Designing a minibinder against an archaeal exosome protein

A phenylalanine on a loop, with a valine beside it, was the most distinctive feature of this site on an exosome protein from a Candidatus Bathyarchaeota archaeon. The neighbouring strands mixed hydrophobic and charged side chains. All structures and binding outcomes here were predicted by computation, and none was measured.

Target sequence: MAKQRPVQHLEINALVHATEDTERVEKAVSNLFPEGIEVPPYEAVKLEGVFGDSLSMLKWTLKNRRPATETFNNMLRGLNSLDLQQVLETLSARIDENKNMYMRLDKQKAALGVTRLGNRDSIRIKARLLVLHKADPVKRMQDHIQELTQDA

Starting binder, 84 residues: NLSDEEARAAYEELVAEAEAFLAEVELTEEQKEDAMKMIRKFIKRAMGKLDVDEVIFILRERIVGDSDNMQAVEKARAEAKARQ

The two are predicted to dock like this:
Amino acid sequence: MAKQRPVQHLEINALVHATEDTERVEKAVSNLFPEGIEVPPYEAVKLEGVFGDSLSMLKWTLKNRRPATETFNNMLRGLNSLDLQQVLETLSARIDENKNMYMRLDKQKAALGVTRLGNRDSIRIKARLLVLHKADPVKRMQDHIQELTQDA
Amino acid sequence: NLSDEEARAAYEELVAEAEAFLAEVELTEEQKEDAMKMIRKFIKRAMGKLDVDEVIFILRERIVGDSDNMQAVEKARAEAKARQ
Repeated sequence: MAKQRPVQHLEINALVHATEDTERVEKAVSNLFPEGIEVPPYEAVKLEGVFGDSLSMLKWTLKNRRPATETFNNMLRGLNSLDLQQVLETLSARIDENKNMYMRLDKQKAALGVTRLGNRDSIRIKARLLVLHKADPVKRMQDHIQELTQDA
Repeated sequence: NLSDEEARAAYEELVAEAEAFLAEVELTEEQKEDAMKMIRKFIKRAMGKLDVDEVIFILRERIVGDSDNMQAVEKARAEAKARQ
């Protein structure tokens, strides 16, 4: 169950707005990592935002299956029952043709150590799924989430 | 970098996504037109530095996630222009 490693690659993106402390955004993302998984260094891309403001995008990448899967599982285990049900109900819309699964987490709650789905000021999660030939990635991920979180 | 055709397709995809996000925001048609002008410039800046899906993430965050800020910025610019 927990030894199944369906996440081949995990990307985490977060924005740092001109008025934000970068360290708080770093803390928010670091709180998503489970004990025993090292937070990798992030890449930063500085941009002039849509409104001319200074904006940075931070990107964390986990390329190895074990830390990628364990970190993704930690995020799923952290979701409350309502958020998890929303992920399950919308799962087909979250998985693209390239077997990437997307979700967005609340950045401010993450800074407080609380994992919630987010719509504003979010952390973007992109998980590239390892799915066997002809297997349905939606079904595989439904089964994974149910085994992981509480369905016995 | 992308080929010219791939870059054009990516640009058009991003513009279409931004228009869809703007449809979720309470703005006048004039405000949406002004916003799209800024958004197109942003897309051109970002395409050389970020993947398409990363640009879409920023667009959603700034258009839908920051809708109150976007309205306030547009209002302030309109008021300043009227005083000139």

The starting binder met the target mainly through its second and third helices. Binder M38 and F42 lay against the loop that held target V50 and F51, while binder F57 and I58 rested on the strands near target L15 and M57. Each round made substitutions in the parent, the best design up to that point.

Round 1. L14A+A35G left predicted binding essentially unchanged, and the parent was kept. Neither position, in helix 1 and helix 2 respectively, touched the target consistently before or after. Trimming side chains away from the interface apparently cost little.

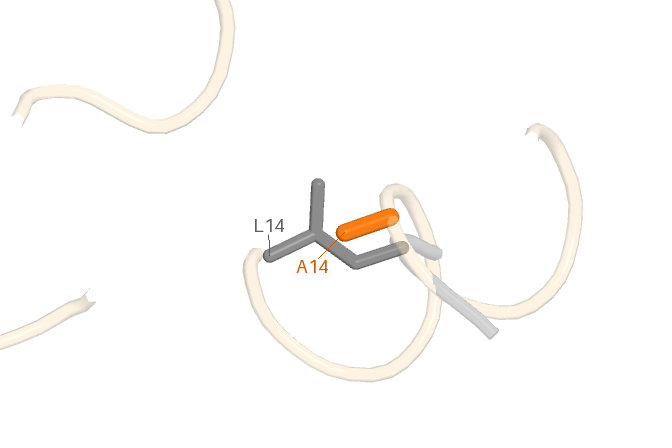
L14A, with no target residue near enough to draw; close-ups show the old side chain in gray, the new in orange and target residues in blue. These views use one predicted model apiece and draw its polar contacts as dashes; the description keeps to bonds found in a majority of the models.

Round 2. F57D+R60F+R62L was far inferior by the score, and no reliable complex was predicted. In helix 3, F57 had covered a patch including target L15, M57 and R124, and R60 had hydrogen-bonded to the backbone of target N119. R62 had bonded to target H17 and paired with target D53. Burying a carboxylate in place of a ring was plausibly costly, but the substitutions could not be judged separately.

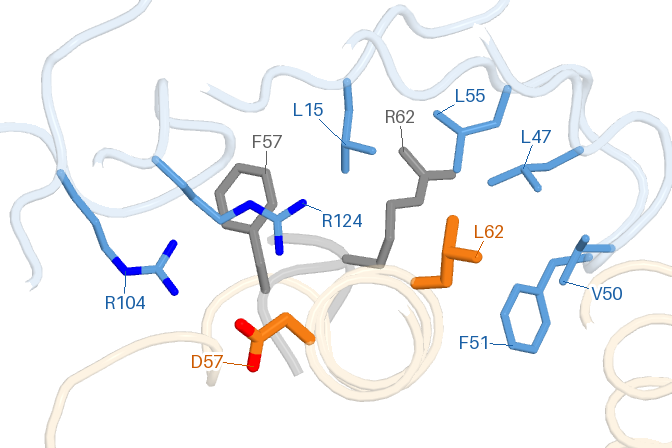
F57D and R62L among target L15, V50, F51, R104 and R124.

Round 3. R45Q+E54Q+D66N was expected to leave affinity about the same and was not retained. In helix 2, Q45 kept the arginine's hydrogen bond to the backbone of target E48. In helix 3, Q54 gave up a salt bridge to target K59 but bonded to target E11, whose charge had opposed the glutamate, perhaps an even trade. Loop residue N66 only grazed target R120.

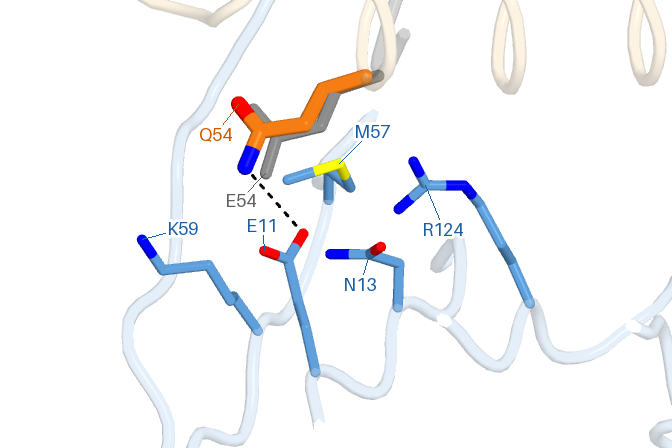
E54Q beside target E11, N13, M57 and K59.

Round 4. R40K+N69K was expected to enhance affinity and became the parent. Position 40 in helix 2 stayed clear of the target. In helix 4, N69 had made no lasting contact, whereas K69 lay against target F51. Lysine's methylene chain can cover an aromatic ring while its charge stays in water, making it the likelier contributor, though it was not tested alone.

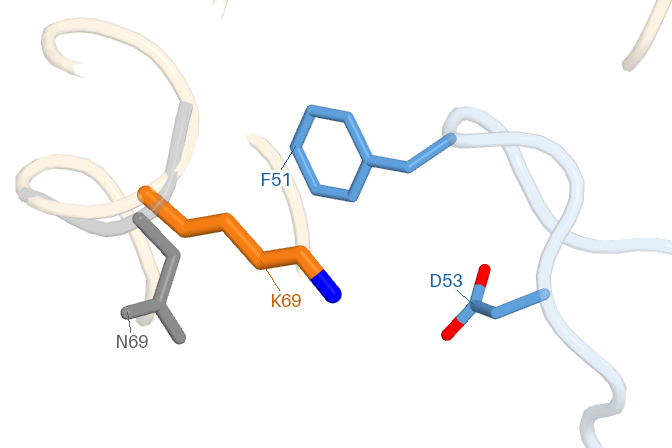
N69K near target F51 and D53.

Round 5. With F57W+S67P, predicted binding hardly moved, so the parent stood. Tryptophan kept the phenylalanine's contacts with target N13, L15 and R124, reached A14 and hydrogen-bonded to S122. P67 in helix 4 merely brushed target R120. Binder F42, I58 and R60 each lost an interaction, which may have offset the additions.

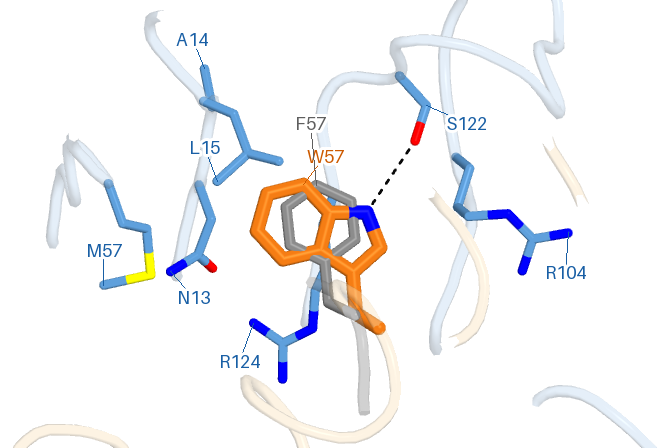
F57W with target N13, A14, L15, S122 and R124.

Round 6. F42L+F57V+D66E was expected to reduce affinity sharply and gave no dependable binding geometry. F42 had lain across target L47, G49 and V50, and F57 across the strands, while D66 had scarcely reached target F51. Shrinking both aromatic residues at once probably left too little surface in contact.

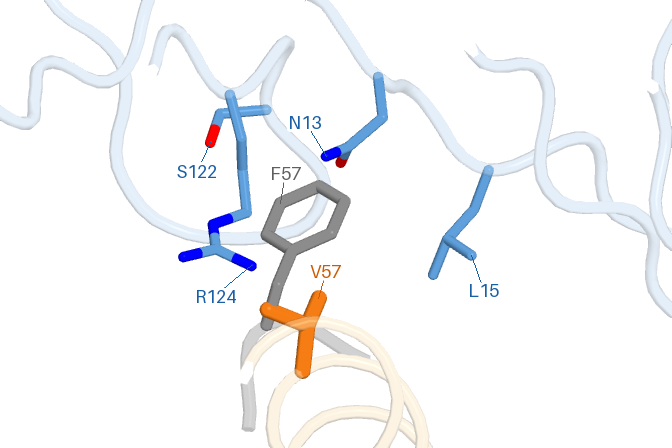
F57V facing target N13, L15, S122 and R124.

Round 7. Predicted binding was much weaker for K49W+R62W, whose placement on the target was uncertain. K49 in helix 2 had touched target V45 and L47 and bonded to the backbone of K46. R62 had combined packing on target V50 and F51 with polar bonds to H17 and D53. Rigid indoles were probably poor replacements for flexible chains with polar tips.

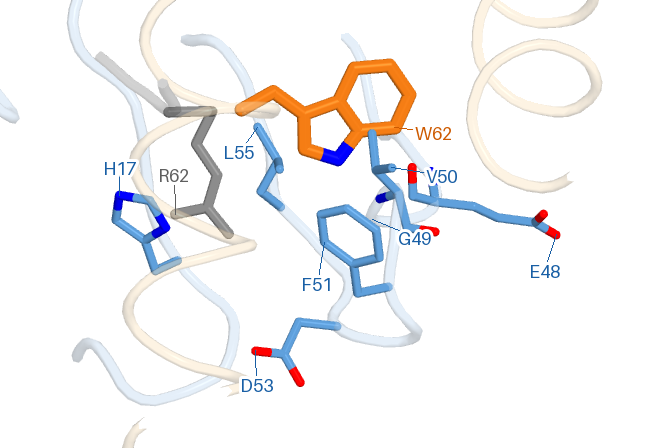
R62W near target H17, V50, F51 and D53.

Round 8. R60K+D68N scored level with the parent and was set aside. Like the arginine, K60 rested against target R104 despite their shared charge, but it lacked the bond to the backbone of target N119. N68 in helix 4 dropped a salt bridge to target R120. Neither lost interaction seemed essential.

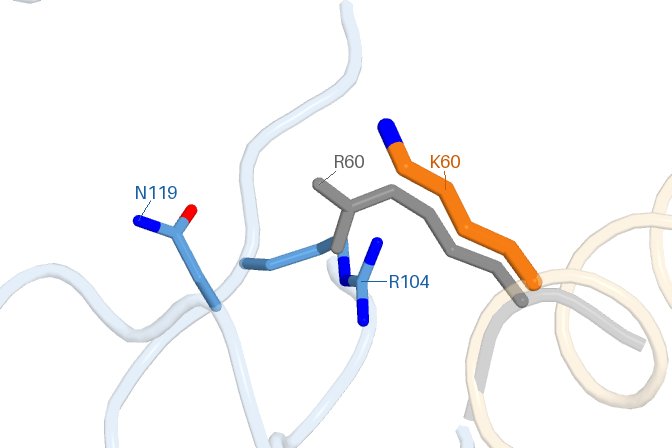
R60K beside target R104 and N119.

Round 9. A46I+E61F proved far inferior by the score. Position 46 in helix 2 only skimmed target L47 with either side chain. In helix 3, E61 had hydrogen-bonded to the backbone of target D121 and S122 and to the S122 side chain. F61 touched target L15, H17, L55 and D121 but could make none of those bonds. The polar anchor was probably worth more than the added packing.

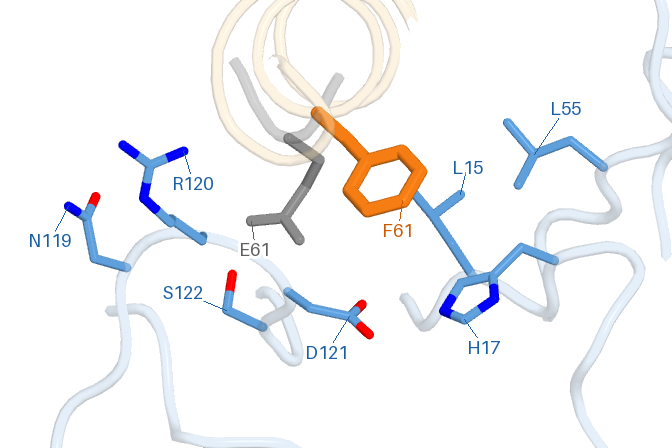
E61F among target L15, H17, L55, D121 and S122.

Round 10. D53W+I58L made predicted binding much weaker, with no trustworthy complex to inspect. Binder D53 in helix 3 had formed salt bridges with target R124 and K126, and I58 had sat on target L15 and M57. Removing the acid from this basic patch was the more obvious liability, although leucine's different branching could also have mattered.

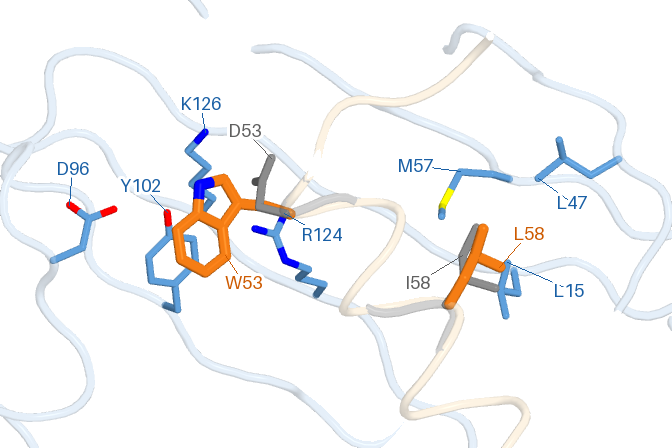
D53W and I58L with target L15, M57, R124 and K126.

Round 11. A large drop in affinity was expected for F42N+L50R+R60Q, and the prediction settled on no clear binding mode. F42 had covered target L47, G49 and V50, loop residue L50 had covered target V45 and M57, and R60 had leaned on target R104. Polar groups at positions 42 and 50 probably suited those largely nonpolar surfaces badly.

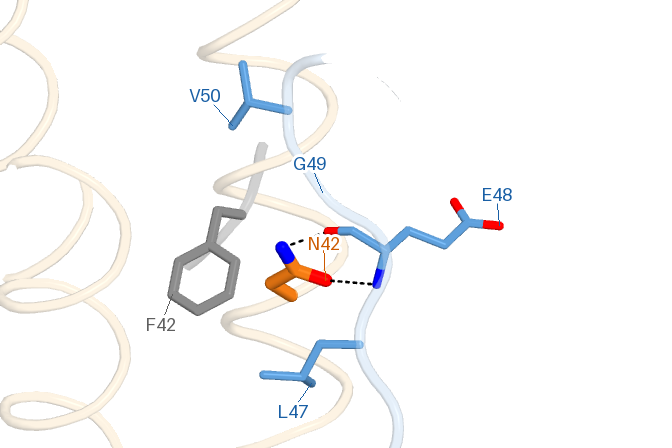
F42N beside target L47, E48, G49 and V50.

Round 12. F57W+R62Q gave stronger predicted binding and became the parent. W57 again reached target A14 and bonded to S122. Q62 gave up the arginine's contact with target H17 but still lay against V50 and F51, and it hydrogen-bonded to target D53 and the backbone of V50. Since F57W had brought no gain alongside S67P, the glutamine's fit to this loop was the likelier explanation.

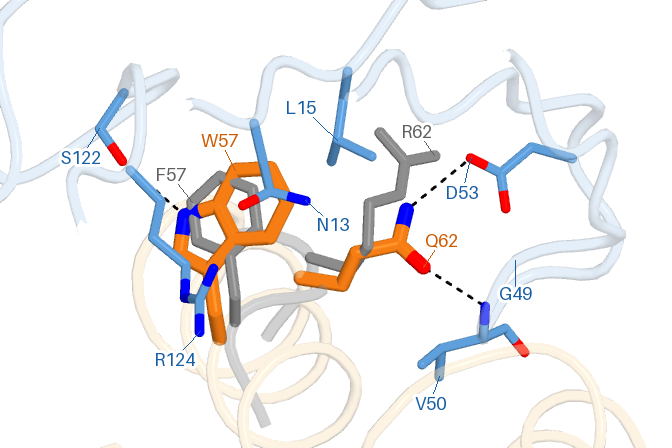
F57W and R62Q with target N13, L15, V50, D53, S122 and R124.

Round 13. Q62R+K69N was far inferior to the new parent by the score. R62 recovered its bond to target H17 and its salt bridge to target D53 but lost the backbone bond to V50, and N69 no longer reached target F51. Undoing both substitutions supported the value of Q62 and K69 as a pair, without showing each one's share.

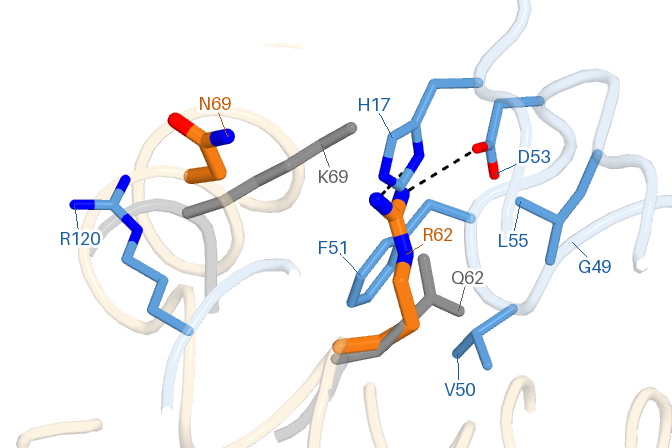
Q62R and K69N around target H17, V50, F51 and D53.

Round 14. I58F+D66F was expected to reduce affinity. F58 spread beyond target L15 to L47, G49 and L55, and F66 settled against target F51, which the aspartate had hardly touched. Meanwhile, binder F42 lost contact with target G49, and binder K49 with target V45 and K46. The added bulk may have displaced helix 2.

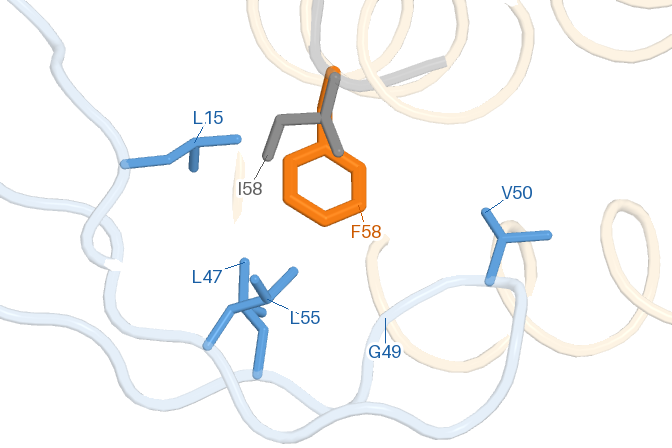
I58F among target L15, L47, G49, V50 and L55.

Round 15. For D53E+W57I, predicted binding was comparable to that of the parent, which stayed. E53 kept the salt bridge to target K126, lost the one to R124 and bonded to Y102. I57 lacked the tryptophan's bond to target S122 but packed against N13, M57 and R124. In this combination, position 57 did not need an aromatic ring.

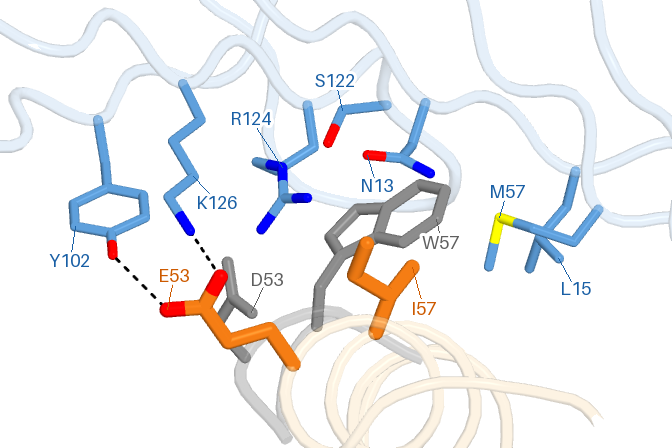
W57I and D53E with target N13, M57, Y102, R124 and K126.

Round 16. E54D+D66N weakened predicted binding. D54 kept the glutamate's links to target N13 and K59 and added contacts with M57 and R124, while N66 moved onto target F51. Binder D51 lost a salt bridge to target K59, and W57 its bond to target S122. D66N had been tolerated in round 3, which cast suspicion on the shorter acid, but the contacts gave no clear explanation.

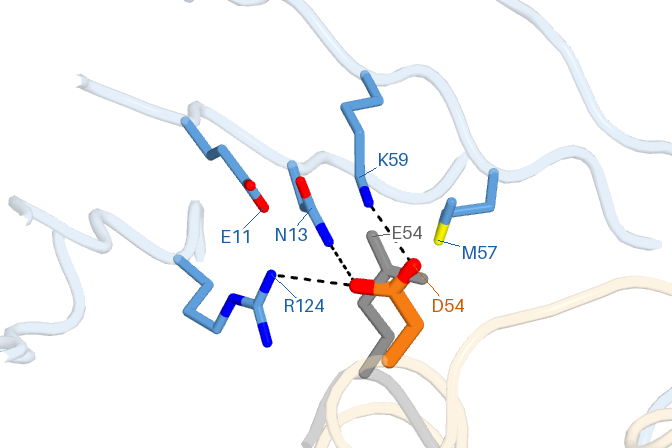
E54D near target E11, N13, M57, K59 and R124.

Round 17. L14A+W57F+E74M was superior by the score and was adopted. Positions 14 and 74, in helices 1 and 4, made no persistent target contact before or after. F57 gave up the bond to target S122 and rested on M57, R104 and R124, while binder F42 and I58 regained packing on target L47 and M57 respectively. The smaller ring may have let its neighbours seat better, but no substitution was isolated.

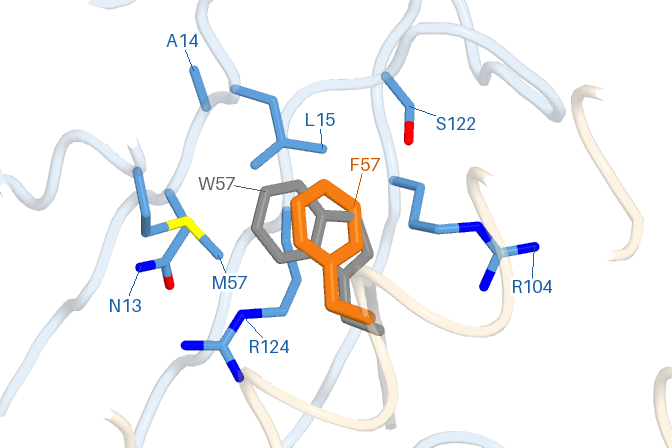
W57F with target L15, M57, R104, S122 and R124.

This last design was the best overall, with a confidently modelled interface and far stronger predicted binding than the start. It carried L14A+R40K+R62Q+N69K+E74M, position 57 having returned to phenylalanine.

Final binder: NLSDEEARAAYEEAVAEAEAFLAEVELTEEQKEDAMKMIKKFIKRAMGKLDVDEVIFILREQIVGDSDKMQAVMKARAEAKARQ

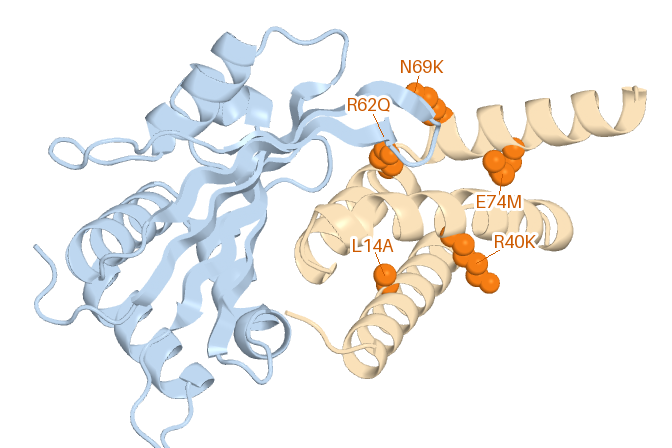
The final complex, with the target in pale blue, the binder in pale orange and side chains that differ from the start as orange spheres.

Although substitutions were always tested in groups, the predictions favored a consistent pattern. Target V50 and F51 were best covered by binder M38, K69, M70 and V73, with a glutamine at 62 bonding to the loop and F42 lying along target L47 to V50. On the strands, they favored hydrophobic L50 and I58 and a sizeable nonpolar residue at 57, where phenylalanine, tryptophan and isoleucine all served.

Around that packing, the predictions favored an acid at binder 53 facing target R124 and K126, glutamate at 61 bonding to target D121 and S122, and K49 reaching the backbone of target K46. Glutamate or glutamine suited 54, and arginine or lysine suited 60. They disfavored designs that put aromatics in place of the polar residues at 49, 53, 61 or 62, shrank 42 and 57 together, made 42, 50 or 57 strongly polar, or added rings at both 58 and 66.